Target, ribosomal subunit interface protein from Candidatus Doudnabacteria: MNITIKTTNFKLTNAIREYVENKLKSLYRHSGKLQIARIELEFLETKHTGEKYRAEATVDAPHAVYRAESTMTDLYASIDTLIPKIVTQIEKNKEKSVSKNRKAQRELKAQQ

Starting nanobody (VHH), numbered sequentially along the chain: EVQLVESGGGLVQAGGSLRLSCVASGISTNFNHAAWYRQPPGNERDWVATIFNDVTTYADSVKGRFTVSRDNAKNTLYLQMNSLEPEDTATYYCWDFDTLIWGQGTLVTVSS

Modelled complex:
């Protein structure tokens, strides 16, 4: 799986890179069909909302694209929250695919 | 094969307390990096609390009322919920970051 990390308004340190890559490596072991992960990390500071970190993931698979976003005051909490959101989408897609195949099989049988 | 099984949910009056448990089976996990999420009726699954290397973090809405802990001898993750409010009504899920699996959920209903 190819991983790209873009940071905005703060420095991508080796610690942050290793953290993101380790989490995505675990995700790849879980699914095995993931191809590309694009991670965007952004430090947000405004006079009205204070300091926050936005984390966004876009993960490509052969027949699906999974997206998740989180914004929290802690960068690592924002990154952490992406992973279960992506897994939930992967699992929903598996269920949809299985149901669709069963329906198609029943329809073919009914035509005979 | 790894399963996470939540228990301890139920109906409780506002101001009451509950302790949720999440037991891992089929693999030894110490819940080194684990979290609780909740899904209110008709809503998305929201982050509640995380434990990582004995450091705990909480969503703002539960700080001071909820405590996450673990018992490695029992292979169990806990969520102590105090001063419960009707807005805490949800299905609560545990999540393990090492195995990337969800529990089946346990329903908590807080009545006025």
């Amino acid at each position: 799986m190819n991983i790209t990390i873009k940071t905005t308004n703060f420095k991508l340190t080796n610690a942050i890179r290793e953290y993101v890559e380790n989490k995505l490596k675990s995700l790849y072991r879980h699914s095995g069909k993931l191809q590309i992960a694009r991670i965007e990390l952004e430090f947000l500071e405004t006079k009205h909302t204070g300091e926050k970190y936005r984390a966004e993931a876009t993960v490509d698979a052969p027949h699906a694209v999974y997206r998740a976003e989180s914004t929290m005051t802690d960068l690592y909490a924002s990154i952490d929250t992406l992973i279960p959101k992506i897994v939930t989408q992967i699992e929903k897609n598996k269920e949809k695919s299985v149901s669709k195949n069963r329906k198609a099989q029943r329809e073919l049988k009914a035509q005979q | 094969e790894v399963q996470l099984v939540e228990s301890g949910g139920g109906l409780v009056q506002a101001g009451g307390s509950l302790r949720l448990s999440c037991v891992a089976s089929g693999i030894s996990t110490n819940f080194n990096h684990a979290a609780w999420y909740r899904q209110p009726p008709g809503n998305e699954r929201d982050w509640v609390a995380t434990i990582f290397n004995d450091v705990t973090t909480y969503a703002d809405s539960v700080k001071g009322r909820f405590t996450v802990s673990r018992d490695n001898a029992k292979n169990t993750l806990y969520l102590q919920m105090n001063s419960l409010e009707p807005e805490d009504t949800a299905t609560y899920y545990c999540w393990d970051f090492d195995t990337l699996i969800w529990g089946q959920g346990t329903l908590v209903t807080v009545s006025s």

All structures and binding outcomes here come from computed models of the complex, not from measurements.

## Trial 1: Thr99

Modeling suggests that, with valine in place of Thr99 in CDR3, the binder keeps about the same affinity. The threonine only grazes target His30, and the valine has no lasting contact. Binder Trp95 also loses its packing against target Ile83, at little apparent cost. The starting design remains the template, the best design so far and the one that receives the next mutation.

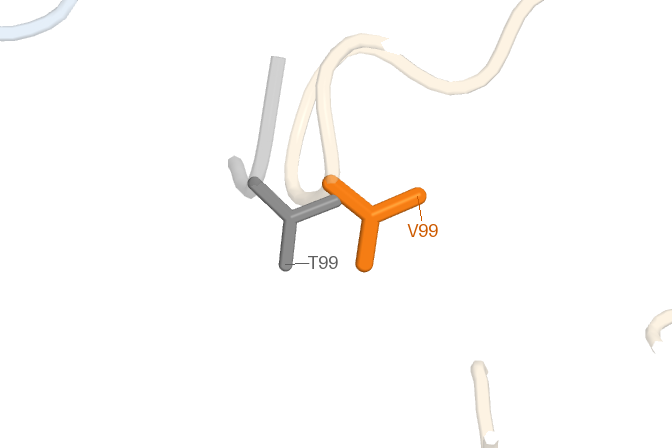
Valine in place of Thr99, with the old side chain gray and the new one orange; target residues, blue in close-ups, are too distant to be drawn here. Each close-up shows one of several predicted models, with close polar atoms joined by dashes; the text follows the consensus of the predictions, so the two can differ.

## Trial 2: Thr50

The mutation here is alanine in place of Thr50 in CDR2, and predicted binding worsens. Thr50 lightly touches target Asp80, whereas the alanine variant cannot be placed on the target with confidence. Alanine may be too small to reach that part of the surface. The template keeps its threonine.

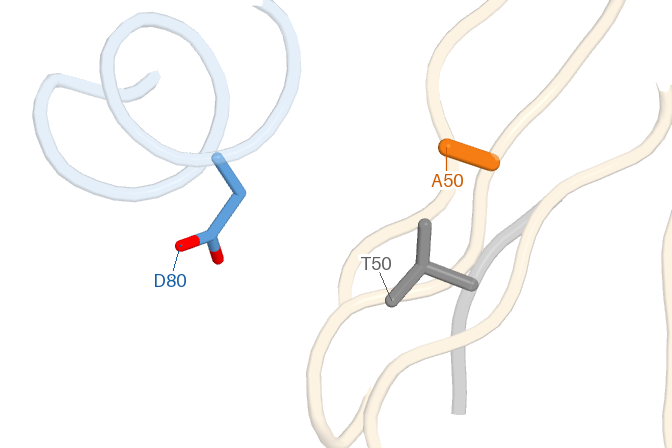
Alanine in place of Thr50, shown with target Asp80.

## Trial 3: Phe97

Compared with the template, the variant with proline in place of Phe97 is probably the weaker binder. This CDR3 phenylalanine packs against Asp80 on a target helix, and no reliable complex emerges with proline. Losing the ring is a plausible cause, and proline may also distort the loop. The mutation is dropped.

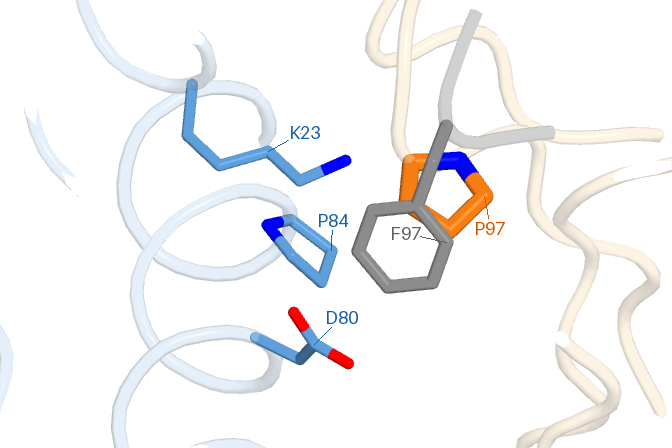
Proline in place of Phe97, laid onto the earlier design's pose, with target Lys23, Asp80 and Pro84.

## Trial 4: Asn53

With aspartate in place of Asn53 in CDR2, predicted binding is lower. Asn53 has no consistent partner on the target, and the variant's position is uncertain, so the contacts do not explain the loss. Asn53 stays.

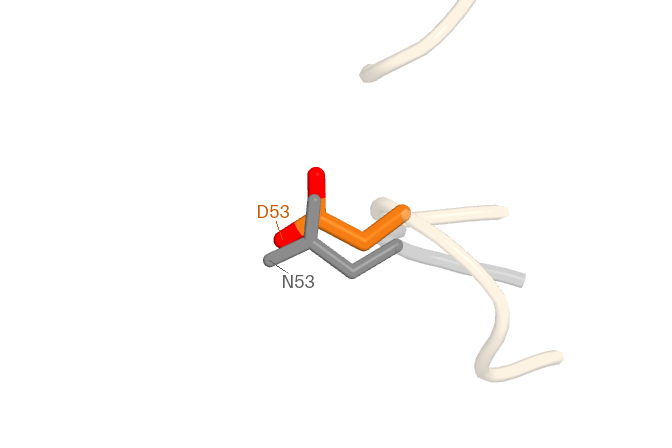
Aspartate in place of Asn53, laid onto the earlier design's pose, with no target residue near enough to draw.

## Trial 5: Phe52

For valine in place of Phe52 in CDR2, the prediction is weakened binding relative to the template. The phenylalanine just brushes target Tyr19, and the valine variant gives no trustworthy pose. So faint a contact explains little, though valine's branching next to the backbone may suit this loop poorly. The template is unchanged.

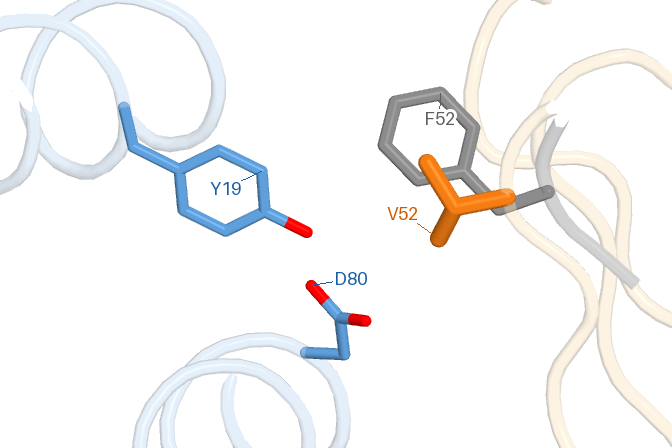
Valine in place of Phe52, shown with target Tyr19 and Asp80.

## Trial 6: Phe52

Modeling suggests that, with asparagine in place of Phe52, the binder gains affinity. Asparagine brushes target Tyr19 just as phenylalanine does, so no new contact accounts for the gain. Set beside the valine result, it suggests that a small polar group suits this edge of the interface better than a hydrophobic one. The Asn52 variant becomes the template.

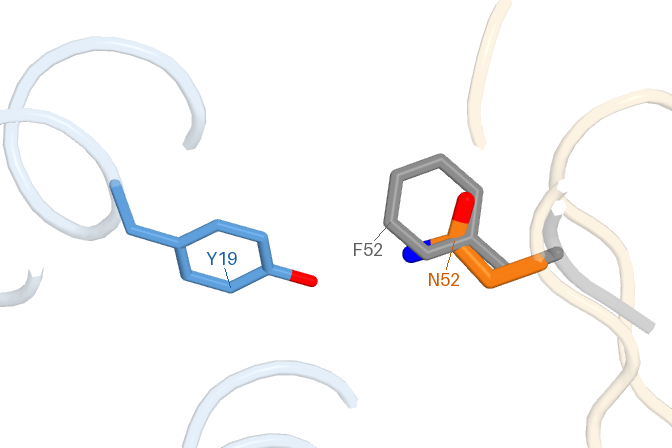
Asparagine in place of Phe52, shown with target Tyr19.

## Trial 7: Thr57

This trial puts glutamate in place of Thr57 in CDR2, and predicted binding worsens sharply. Thr57 makes no stable contact in this template, and the variant has no dependable placement. The contacts offer no explanation, although a charge brought near the interface without a partner could be costly. The mutation is not kept.

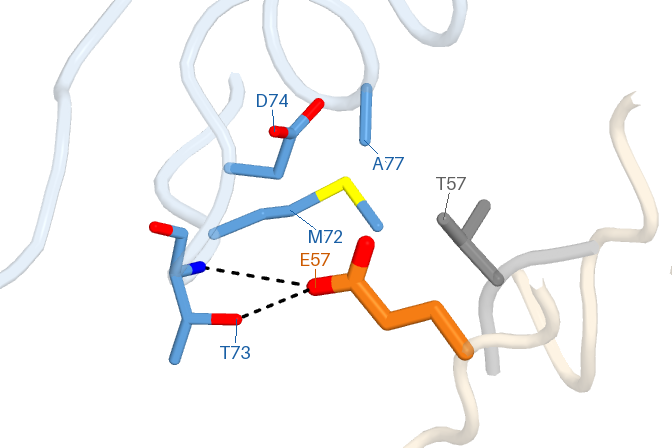
Glutamate in place of Thr57, shown with target Met72, Thr73, Asp74 and Ala77.

## Trial 8: Thr50

Against the template, the variant with tyrosine in place of Thr50 is predicted to be the stronger binder. Where threonine hardly reaches target Asp80, tyrosine hydrogen bonds to it and packs against target Met72, Ala77, Asp80 and Thr81. The ring appears to fill the space between a target strand and helix while presenting its hydroxyl to the carboxylate.

The pose also shifts. Binder Tyr37 gains a hydrogen bond to the backbone of target Thr81, and binder Asp46 gains packing and a salt bridge with target Lys85. In exchange, binder His33 loses its hydrogen bond to target Lys23, and binder Trp95 and Leu100 stop packing against target Ile83 and His30, respectively. Tyr50 joins Asn52 in the template.

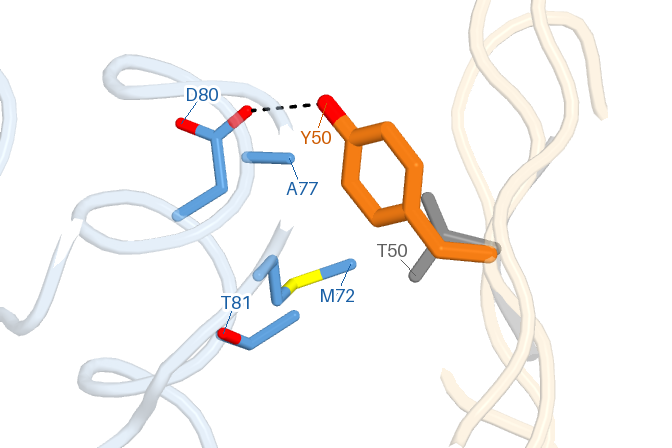
Tyrosine in place of Thr50, with the old binder laid onto the new pose and target Met72, Ala77, Asp80 and Thr81 drawn.

## Trial 9: Phe97

With asparagine in place of Phe97, computed binding is far lower. In the current template the ring lies across target Asp80, Thr81 and Pro84, while the asparagine variant finds no convincing pose. Together with the proline result, this suggests that the helix face favors a broad nonpolar side chain. Phe97 is retained.

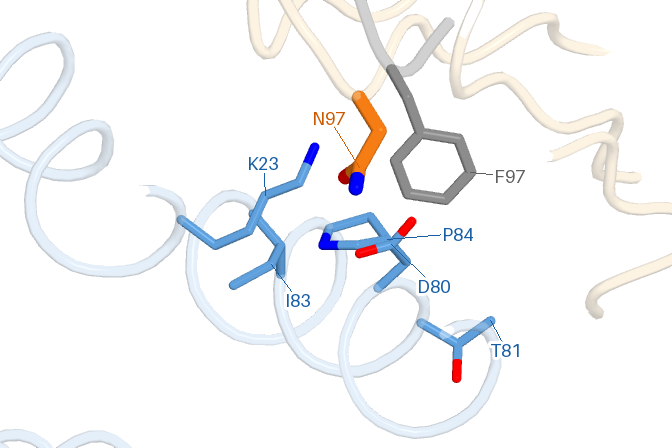
Asparagine in place of Phe97, shown with target Lys23, Asp80, Thr81, Ile83 and Pro84.

## Trial 10: His33

For asparagine in place of His33 in CDR1, the prediction is weaker binding than the template's. Histidine hydrogen bonds to target Asp80; asparagine keeps that bond and adds one to target Lys23. However, binder Asp46 loses its packing and salt bridge with target Lys85, and binder Trp47 comes away from target Thr81. These framework losses may outweigh the local gain, and His33 stays.

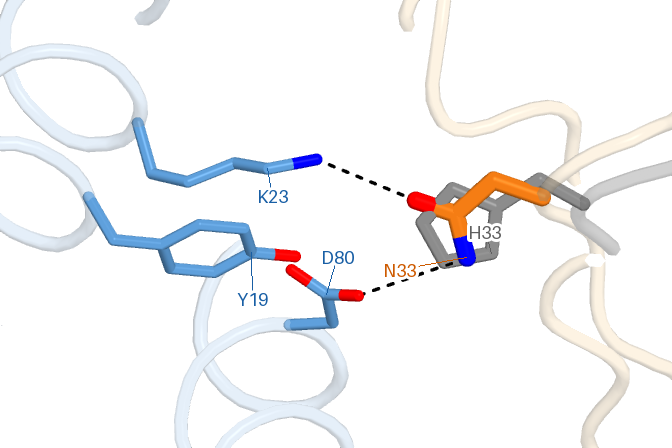
Asparagine in place of His33, shown with target Tyr19, Lys23 and Asp80.

## Trial 11: Tyr50

Modeling suggests that, with histidine in place of Tyr50, the binder loses much of its affinity. Tyrosine spans target Met72, Ala77 and Thr81 and bonds to Asp80, but the histidine complex is too uncertain to assign contacts. A shorter, more polar ring probably cannot supply both the packing and the hydrogen bond. The template keeps Tyr50.

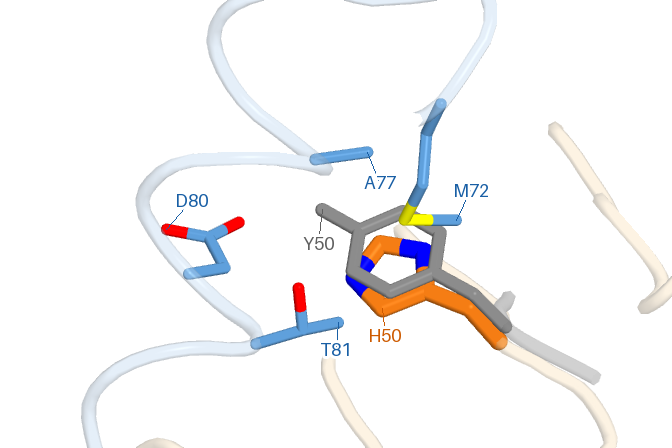
Histidine in place of Tyr50, shown with target Met72, Ala77, Asp80 and Thr81.

## Trial 12: His33

Here the mutation is arginine in place of His33, and predicted binding worsens greatly. Arginine could in principle pair with target Asp80, the histidine's partner, yet the variant has no reliable pose. It may be too long for the site, or be repelled by nearby target Lys23. His33 is kept again.

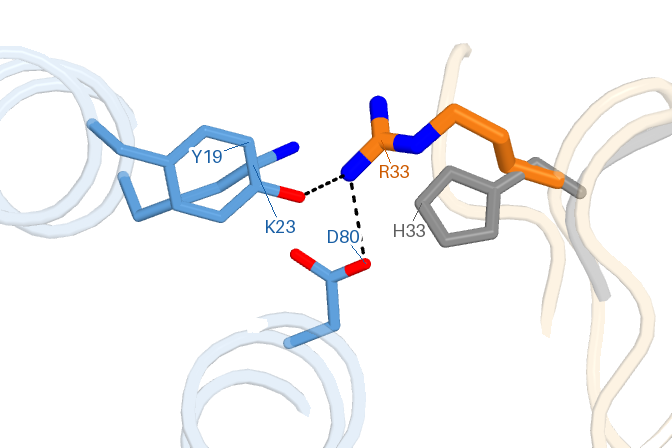
Arginine in place of His33, shown with target Tyr19, Lys23 and Asp80.

## Trial 13: Thr57

Compared with the current template, the variant with glutamate in place of Thr57 is predicted to be a far stronger binder. Thr57 now rests against target Met72. Glutamate keeps that contact, packs against the target loop residue Thr73 and hydrogen bonds to both its backbone and its side chain. Binder His33 also gains packing against target Asp80.

The same mutation fares very poorly in trial 7, and the two templates differ only at position 50. The shift that accompanies Tyr50 probably brings the carboxylate within reach of hydrogen bond donors, so a rejected mutation can merit another look once the pose changes. Glu57 is carried forward.

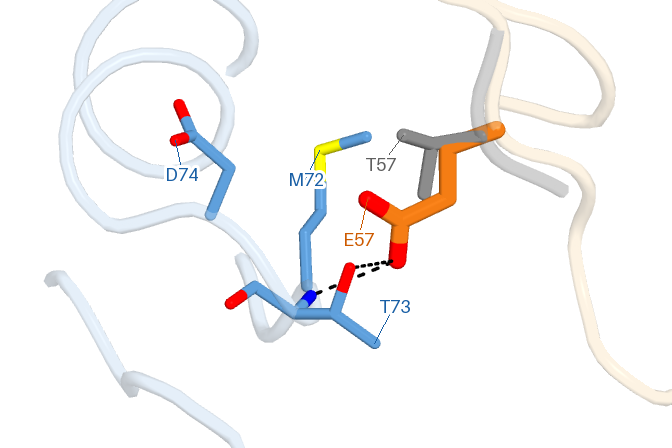
Glutamate in place of Thr57, shown with target Met72, Thr73 and Asp74.

## Trial 14: Trp95

With isoleucine in place of Trp95 in CDR3, modeled binding is much lower. Tryptophan covers target Pro84 and Val87, while isoleucine reaches only Pro84. The salt bridges from binder Asp46 to target Lys85 and from binder Asp60 to target Lys52 disappear, as does the packing of binder Leu100 against target Arg29.

Binder Glu57 gains a hydrogen bond to the backbone of target Asp74, and binder Leu100 meets target Ile83, but these do not compensate. The large indole may both cover the hydrophobic patch and steady the wider interface. Trp95 remains.

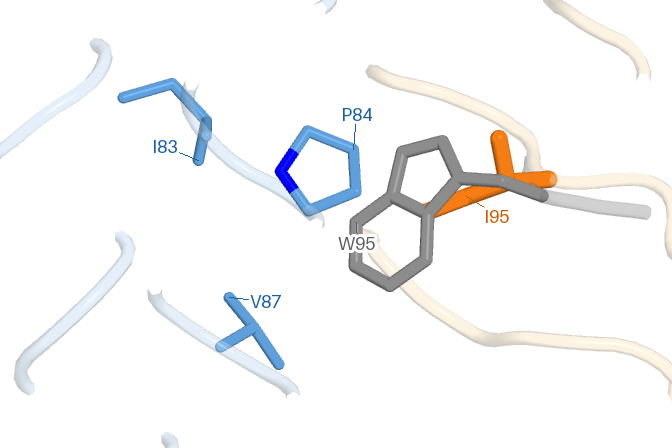
Isoleucine in place of Trp95, shown with target Ile83, Pro84 and Val87.

## Trial 15: Leu100

For methionine in place of Leu100 in CDR3, the prediction is improved binding relative to the template. Both residues pack against target Ser26 and Arg29 and hydrogen bond through their backbone to target His30. Methionine adds packing against His30, although binder His33 loses its packing against target Asp80. The longer, flexible side chain probably follows this helix more closely. Met100 enters the template.

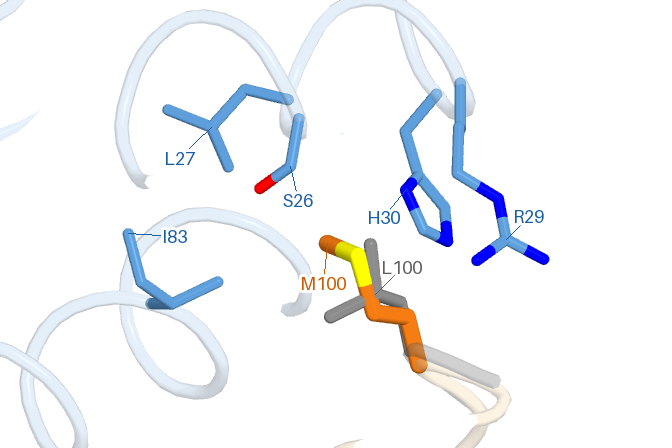
Methionine in place of Leu100, shown with target Ser26, Leu27, Arg29, His30 and Ile83.

## Trial 16: Thr99

Modeling suggests that, with glutamate in place of Thr99, the binder's affinity stays about the same. Threonine skims target Arg29, and glutamate hydrogen bonds to that residue through its own backbone, with no salt bridge. Binder His33 and Met100 gain packing against target Asp80 and Leu27, respectively, without clear benefit. As with valine, the side chain here seems to matter little, and the template keeps Thr99.

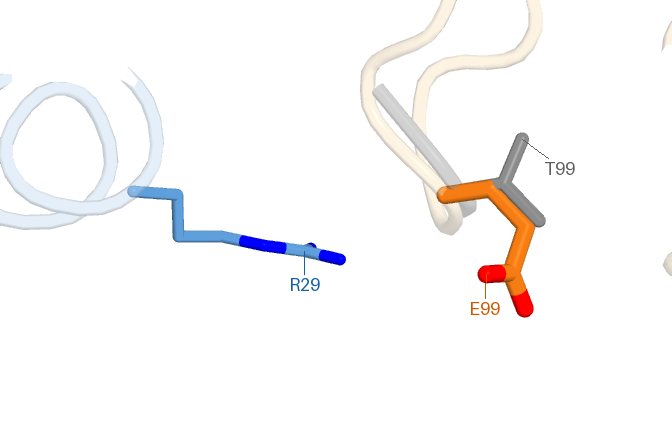
Glutamate in place of Thr99, shown with target Arg29.

## The final design

The best design overall comes from trial 15. It has tyrosine in place of Thr50, asparagine in place of Phe52, glutamate in place of Thr57 and methionine in place of Leu100. Its interface is modeled with confidence, and it is predicted to bind far better than the starting nanobody.

Final sequence: EVQLVESGGGLVQAGGSLRLSCVASGISTNFNHAAWYRQPPGNERDWVAYINNDVTEYADSVKGRFTVSRDNAKNTLYLQMNSLEPEDTATYYCWDFDTMIWGQGTLVTVSS

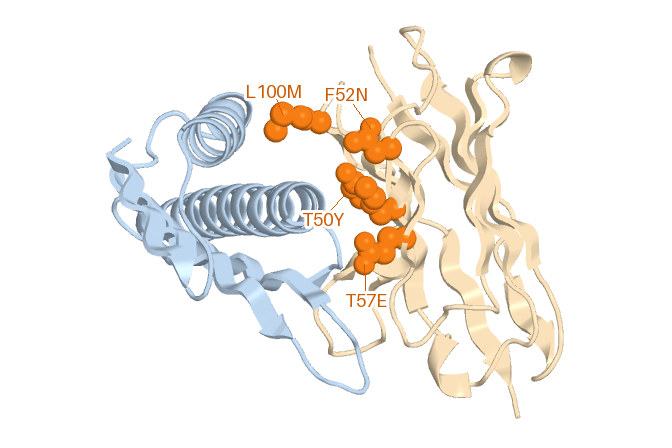
The whole final complex, with the target pale blue, the binder pale orange and the side chains that differ from the start as orange spheres.

## What the target wants from a binder

The predictions favor large aromatic side chains against the target helix that includes Ala77 through Thr88. Binder Tyr50 links target Met72 to this helix and bonds to Asp80, while binder Trp95 and Phe97 cover the surface around target Pro84. Framework Tyr37, Trp47 and Trp102 add packing and hydrogen bonds, and framework Asp46 and Asp60 pair with target Lys85 and Lys52, though no trial varies these framework residues.

Around that core, the models prefer histidine at binder position 33 for target Asp80, a small polar residue at 52, and flexible methionine at 100 against target Ser26, Arg29 and His30. Glutamate at 57, bonding to target Thr73, is favored with Tyr50 but strongly disfavored with Thr50. Position 99 tolerates both replacements tried.

The predictions argue against smaller side chains at binder positions 50, 95 and 97, asparagine or arginine at 33, valine at 52 and aspartate at 53.